The target is a type II toxin-antitoxin system RelE/ParE family toxin from Pseudomonas.

Target sequence: MRQLLFSAHARDDLQQIAKYIARDNPGRARSFVGELRTQCSRLITQPLLGMSRDDYAKGVRMITHGRYLIFYSVVANDVHIERVLHSARDIGRLFESSSVDH

Starting nanobody sequence: QVQLVESGGGLVQPGGSLRLSCAASGFTISKALMTWVRQAPGKGPEWIADIRPNGKINRDDSTKGRFTISRDNAKNTLYLQMTSLKPEDTALYYCTAVVDDDPDYFIAREYRGPGTQVTVSS

In silico complex, binder last:
Amino acid sequence: MRQLLFSAHARDDLQQIAKYIARDNPGRARSFVGELRTQCSRLITQPLLGMSRDDYAKGVRMITHGRYLIFYSVVANDVHIERVLHSARDIGRLFESSSVDH
Amino acid sequence: QVQLVESGGGLVQPGGSLRLSCAASGFTISKALMTWVRQAPGKGPEWIADIRPNGKINRDDSTKGRFTISRDNAKNTLYLQMTSLKPEDTALYYCTAVVDDDPDYFIAREYRGPGTQVTVSS
């Protein structure tokens, strides 16, 4: 049985997206985050649905929803949502920041 | 206890039609991502279509003109209407459900039914 898991960064990404939208439309913020989560749920059945983005990190794949990019990986038959980022942002820089070590 | 039970499969001639059903219990299908998947012998699973909680549908291009996903929320049942069936549609057809019931932890789990066999042969 496959699980869908959101990383700490992806949870924060979703919270920031919700806060951004809620400034002008609180109802739409909830519905849109629901749409993003449902789009992520499709990956349980279709883990290879996204295109490979090894250029950002090994094993990372990507799907889209509207102007948002959903980055995920498949680890031990489970789907891990790594980041959910607006396409206008500097994705490479944000991805490097989320994976920085000391 | 989540349970999914498919029915409506069987032997059908090329060009025929079938309606598959997936009866759900233990959760509300209008709150889940519901999906039809098929698997032919010796092949990997092939996604056919899904229906989201908000009612939005996605369908695989290769079958979207012949296969239609729908649901009856009052009966807690998912459907796949298949028409113009071809021998290459022969497969085990099963439904899945992903229920998002823990937003604070962001964990969701897929449930699968045992499937119903569809065999298209002259």

All structures and binding effects described here are computed predictions; none has been measured.

The first change, R109Y, lies in the binder's CDR3 loop (numbering is sequential along each chain). Arg109 has no assignable partners, because the starting design cannot be placed reliably on the target. The R109Y variant is predicted to bind better and becomes the baseline. Tyr109 rests against the target's Met1 and Gln3, which probably suit an uncharged ring better than a positive side chain.

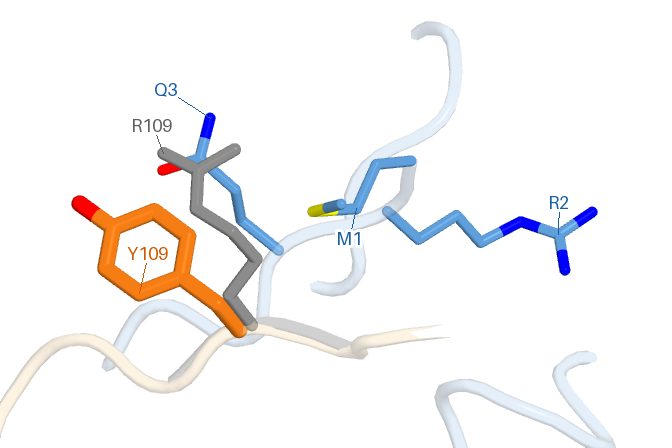
R109Y beside target Met1, Arg2 and Gln3, with the old side chain gray, the new one orange and target residues blue. The close-ups each come from a single predicted structure, whose polar contacts are dashed; the text counts only contacts that most of the models share.

F106Y adds a hydroxyl to CDR3's Phe106, which touches target Phe6 and Arg11 and shares a backbone hydrogen bond with the former. Predicted binding deteriorates sharply versus the baseline. No dependable complex emerges, so contacts cannot explain the loss, though the longer ring may simply lack room.

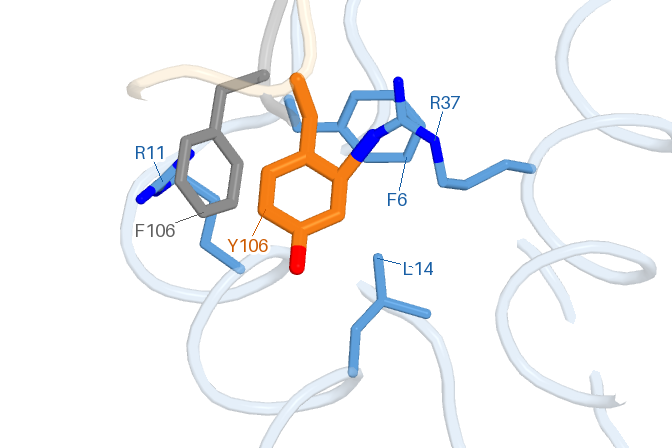
F106Y among target Phe6, Arg11, Leu14 and Arg37.

In CDR2, Asp50 forms a salt bridge with target Arg42. It is the D50S variant that is assessed here, and its modelled binding is far weaker than the baseline's. Its placement is uncertain, plausibly because serine cannot supply the charge pairing.

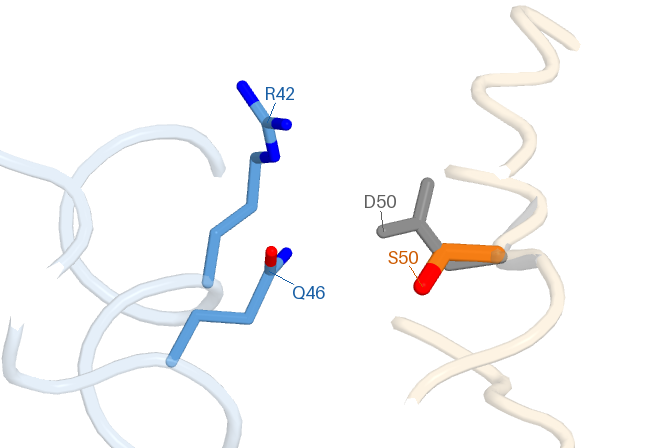
D50S laid onto the earlier design's pose, near target Arg42 and Gln46.

R52E reverses a charge in CDR2, where Arg52 touches target Thr38, hydrogen-bonds to Gln39 and lies close to Arg42. The R52E variant is predicted to bind far better and becomes the baseline. Glu52 keeps the Thr38 and Gln39 contacts, while binder Asp50 and Asn58 now pack against Arg42. Binder Glu110 gains packing with target Arg2 and loses a hydrogen bond to Thr45. Relief of repulsion between the arginines is the likely benefit.

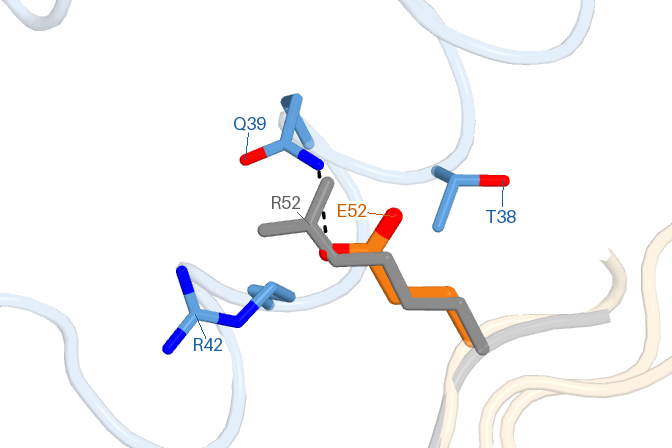
R52E beside target Thr38, Gln39 and Arg42.

E110Y replaces CDR3's Glu110, which touches target Arg2 and Ile44 and holds Arg2 through both a salt bridge and a backbone hydrogen bond. Computed binding falls far below the baseline. Tyr110 retains the packing and backbone bond, but the salt bridge disappears, as does binder Asp50's packing against target Arg42. Bulk apparently cannot stand in for charge here.

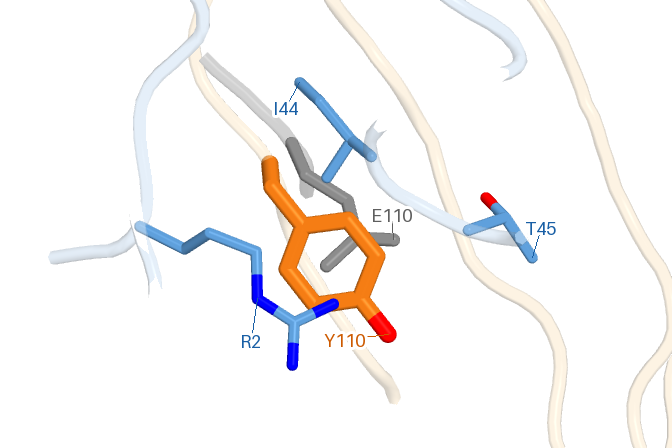
E110Y near target Arg2, Ile44 and Thr45.

D50S is now made in the Glu52 background, where binder Asp50 both packs against target Arg42 and pairs with its charge. This variant's predicted binding is weaker than the baseline's. Ser50 finds no lasting partner, and binder Asn58 and Glu110 lose their packing against target Arg42 and Arg2, respectively. New contacts from binder Trp47 and Glu110 to target Thr45 seem insufficient to repay the lost salt bridge.

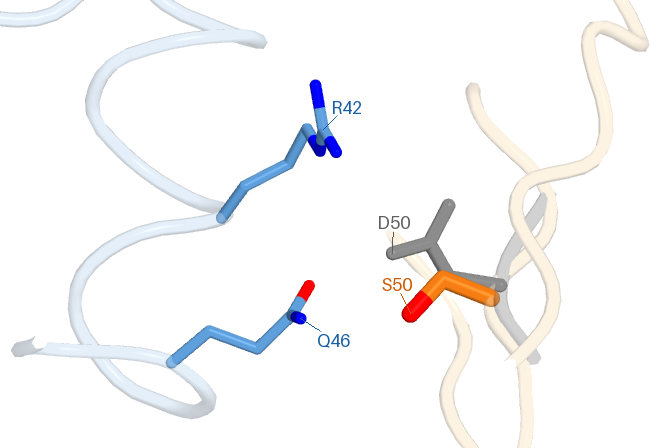
D50S beside target Arg42 and Gln46.

D50L exchanges the same aspartate, the partner of target Arg42, for a nonpolar residue of similar shape. The D50L variant is predicted to bind far worse. Leu50 still touches Arg42, although binder Asn58 no longer does, and binder Glu110 gains a hydrogen bond to target Thr45. Because packing at position 50 survives, the missing charge is the likely cause.

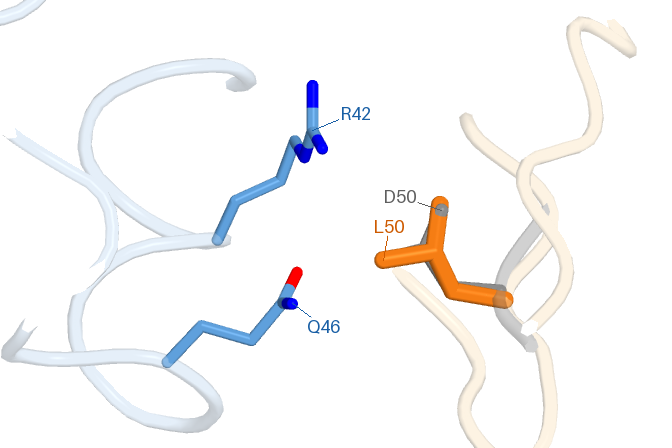
D50L beside target Arg42 and Gln46.

Y111L alters CDR3's Tyr111, which only grazes target Met1. Modelled binding deteriorates versus the baseline. Leu111 makes no persistent contact, and neighboring Glu110 loses its packing and salt bridge with target Arg2. The tyrosine may therefore matter mainly by positioning its neighbor.

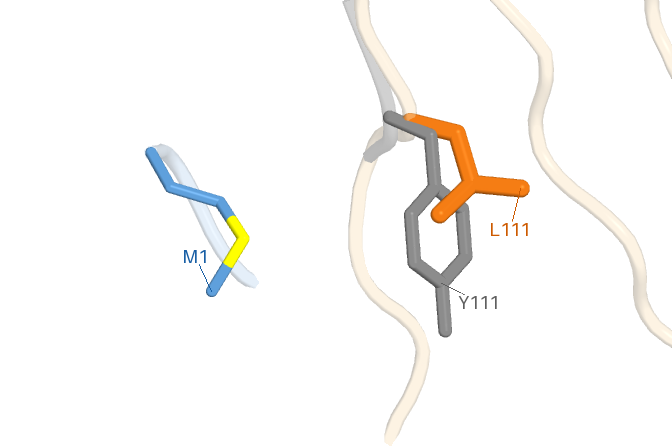
Y111L near target Met1.

E52H replaces the binder glutamate that touches target Thr38 and hydrogen-bonds to Gln39. The binding computed for this variant is far weaker than the baseline's. His52 keeps only the Thr38 contact, and binder Asp50 and Asn58 stop packing against target Arg42, although Glu110 gains a hydrogen bond to target Thr45. Like arginine, histidine lacks the negative charge that seems to suit this stretch of helix.

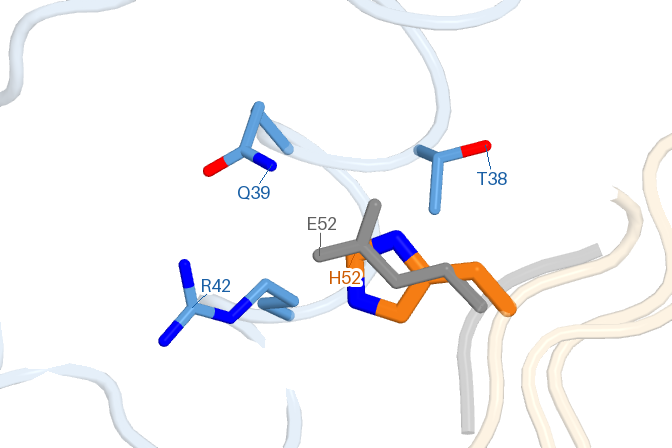
E52H beside target Thr38, Gln39 and Arg42.

F106V shrinks binder Phe106, which in this baseline touches target Arg11 and bonds to the backbone of Phe6. The F106V variant is predicted to bind about as well, and the baseline stays unchanged. Val106 preserves both interactions, suggesting that the aromatic ring is dispensable.

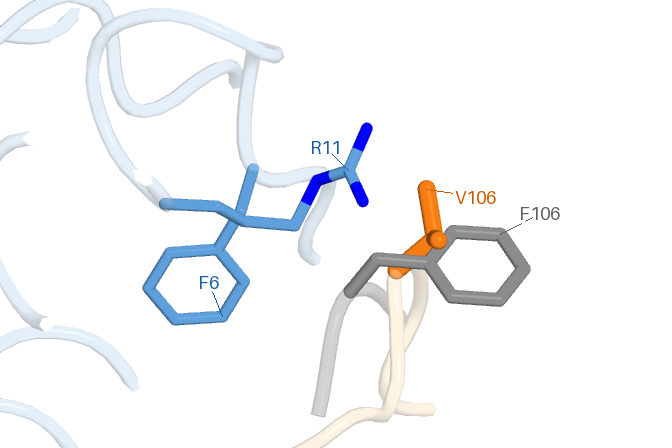
F106V beside target Phe6 and Arg11.

D50W puts a large ring in place of the binder aspartate paired with target Arg42. Predicted binding drops steeply from the baseline. Trp50 touches target Arg42 and Gln46, and binder Trp47 reaches target Thr45, but binder Asn58 and Glu110 lose packing against their arginine partners. Added surface again appears a poor substitute for the salt bridge.

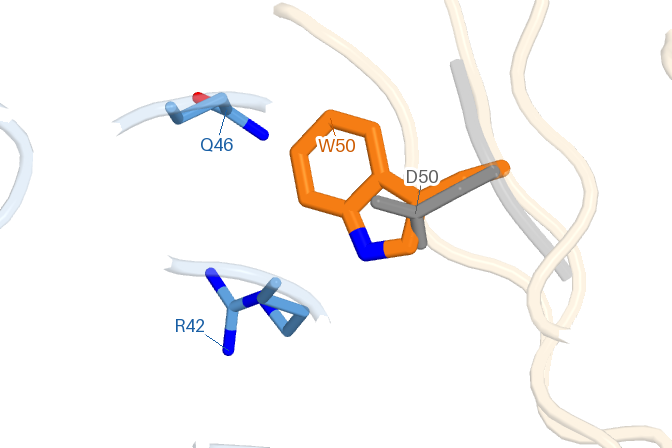
D50W beside target Arg42 and Gln46.

Y109M substitutes a flexible chain for the binder ring lying against target Met1 and Gln3. This variant's expected binding is on par with the baseline's, and Tyr109 is retained. Met109 touches the same partners, while binder Phe106 gains contact with target Arg37. A sizable uncharged side chain seems sufficient at position 109.

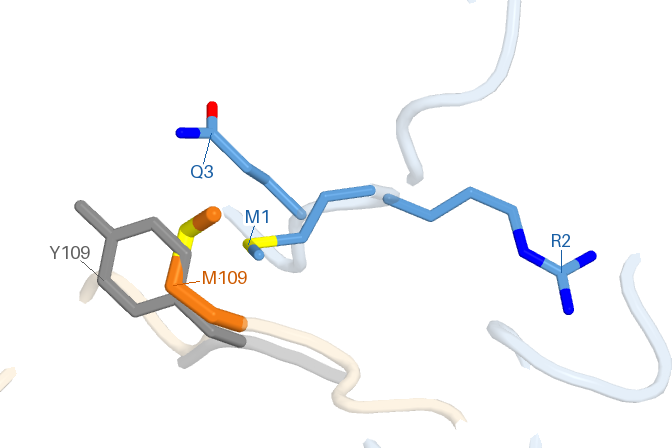
Y109M near target Met1, Arg2 and Gln3.

I107L and Y109A are made together in CDR3, where Ile107 touches target Leu5 and Tyr109 touches target Met1 and Gln3. The double variant is predicted to bind far worse. Leu107 reaches target Gln3 as well as Leu5, but Ala109 merely brushes Arg2 and Gln3, and binder Glu110 loses its packing and salt bridge with Arg2. Lost bulk at position 109 is a plausible cause, though the two changes cannot be separated.

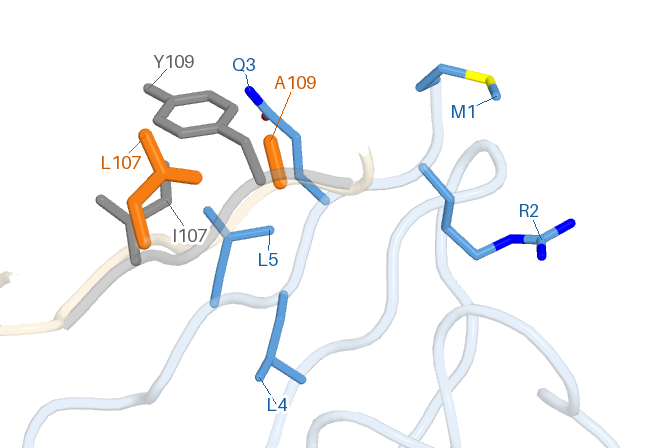
I107L and Y109A along target residues Met1 to Leu5.

L33W enlarges CDR1's Leu33, which sits against Ser41 and Arg42 on the target helix. Computed binding deteriorates greatly versus the baseline. The variant has no reliable docked position from which to read contacts, but tryptophan may be too large to fit against the helix.

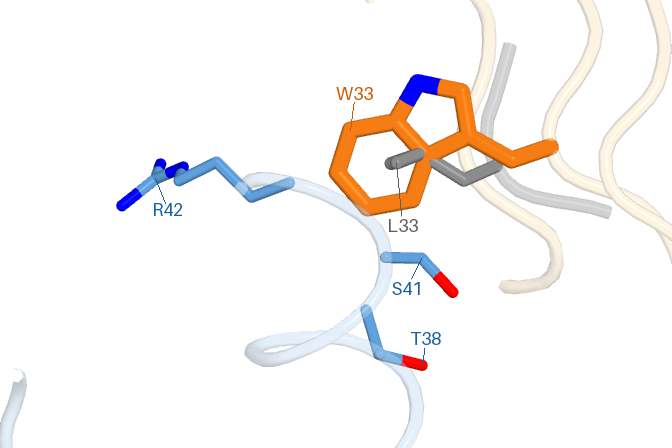
L33W near target Thr38, Ser41 and Arg42.

Y105H and F106S change adjacent CDR3 residues. The backbone of Tyr105 hydrogen-bonds to target Arg37, while Phe106 touches target Arg11 and bonds to the Phe6 backbone. This variant's predicted binding is stronger than the baseline's, and both changes are carried forward. His105 and Ser106 make the same contacts as their predecessors, so the contacts do not explain the gain, and neither change can be credited alone.

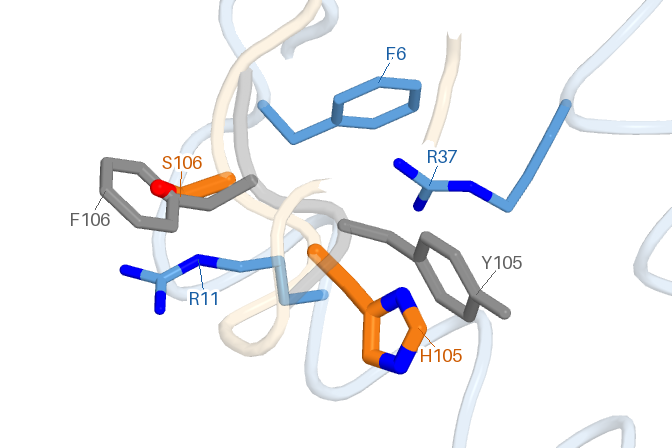
Y105H and F106S beside target Phe6, Arg11 and Arg37.

V98Q places a longer, polar side chain at CDR3's Val98, which nestles against target Ser41 and Ile44. The V98Q variant is predicted to bind far worse than the new baseline. Gln98 keeps both contacts, but binder Ile107 parts from target Gln3, binder Tyr109 parts from target Met1, and binder Glu110 loses its backbone bond to target Arg2. A poorer fit at position 98 may shift the rest of the loop.

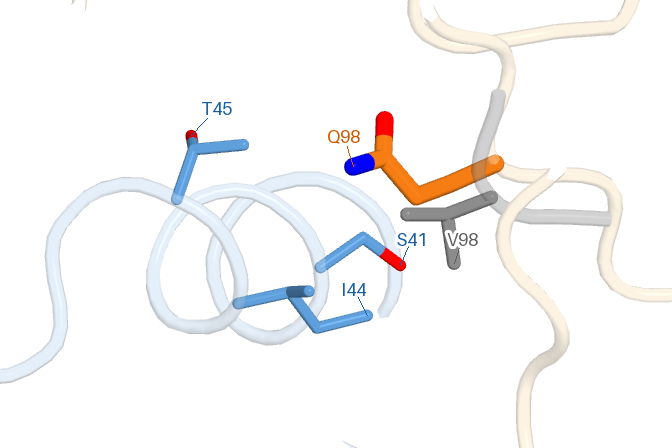
V98Q near target Ser41, Ile44 and Thr45.

V98S gives the same binder position, against target Ser41 and Ile44, a small polar residue. Modelled binding declines from the baseline. Ser98 hydrogen-bonds to Ser41 but gives up valine's packing, and the same contacts of binder Ile107, Tyr109 and Glu110 vanish as with glutamine. Together, these variants suggest that compact nonpolar packing helps hold CDR3 in place.

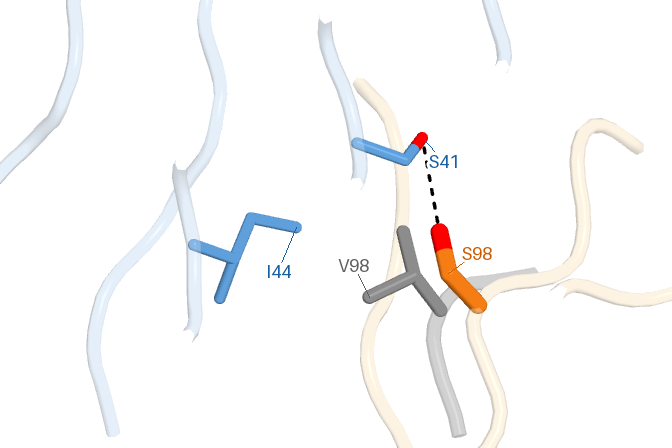
V98S beside target Ser41 and Ile44.

Y109P puts proline in place of the binder tyrosine that touches target Met1 and Gln3. The binding predicted for this variant is weaker than the baseline's. Pro109 keeps only Met1, while binder Asp100 and the backbone of Pro103 gain contacts with target Arg37. Proline probably lacks the reach that tyrosine and methionine share.

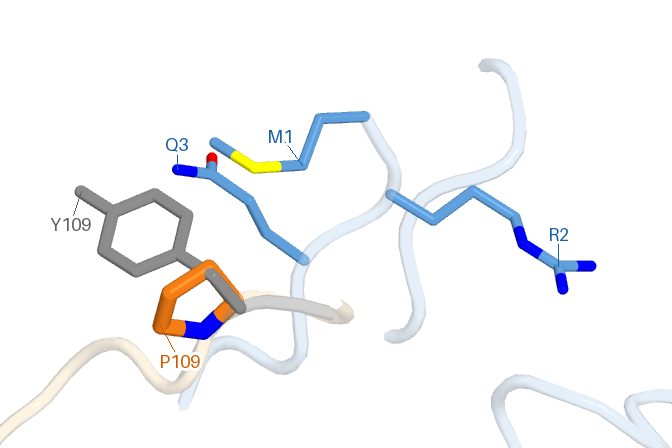
Y109P near target Met1, Arg2 and Gln3.

The best design overall carries R52E, Y105H, F106S and R109Y. It is predicted to bind far better than the starting design, with a confidently modelled interface.

Final sequence: QVQLVESGGGLVQPGGSLRLSCAASGFTISKALMTWVRQAPGKGPEWIADIEPNGKINRDDSTKGRFTISRDNAKNTLYLQMTSLKPEDTALYYCTAVVDDDPDHSIAYEYRGPGTQVTVSS

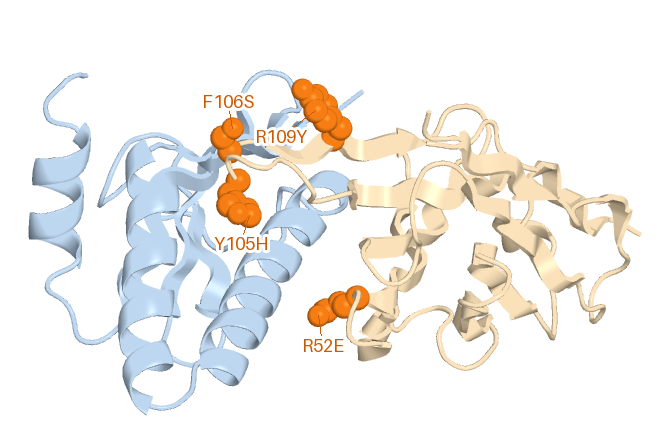
The final complex, with the target pale blue, the binder pale orange and side chains that differ from the start as orange spheres.

The predictions favor a binder that engages both the target's N-terminal segment and the helix bearing Arg42. Along the first, binder Ser106, Ala108 and Glu110 pair backbone to backbone with target Phe6, Leu4 and Arg2. Binder position 110 favors glutamate for its salt bridge, apparently supported by Tyr111. Position 109 favors a sizable uncharged residue, such as tyrosine or methionine, over arginine or proline. Position 106 accepts phenylalanine or valine and does best as serine together with His105, whereas tyrosine is strongly disfavored.

Against the helix, the predictions favor acidic residues at binder positions 50 and 52, with aspartate pairing with target Arg42 and glutamate bonding to target Gln39. Binder Leu33 and Val98 supply modestly sized nonpolar side chains. The changes to avoid are removing the negative charge at 50, 52 or 110, placing a bulky ring at 33, and making 98 polar.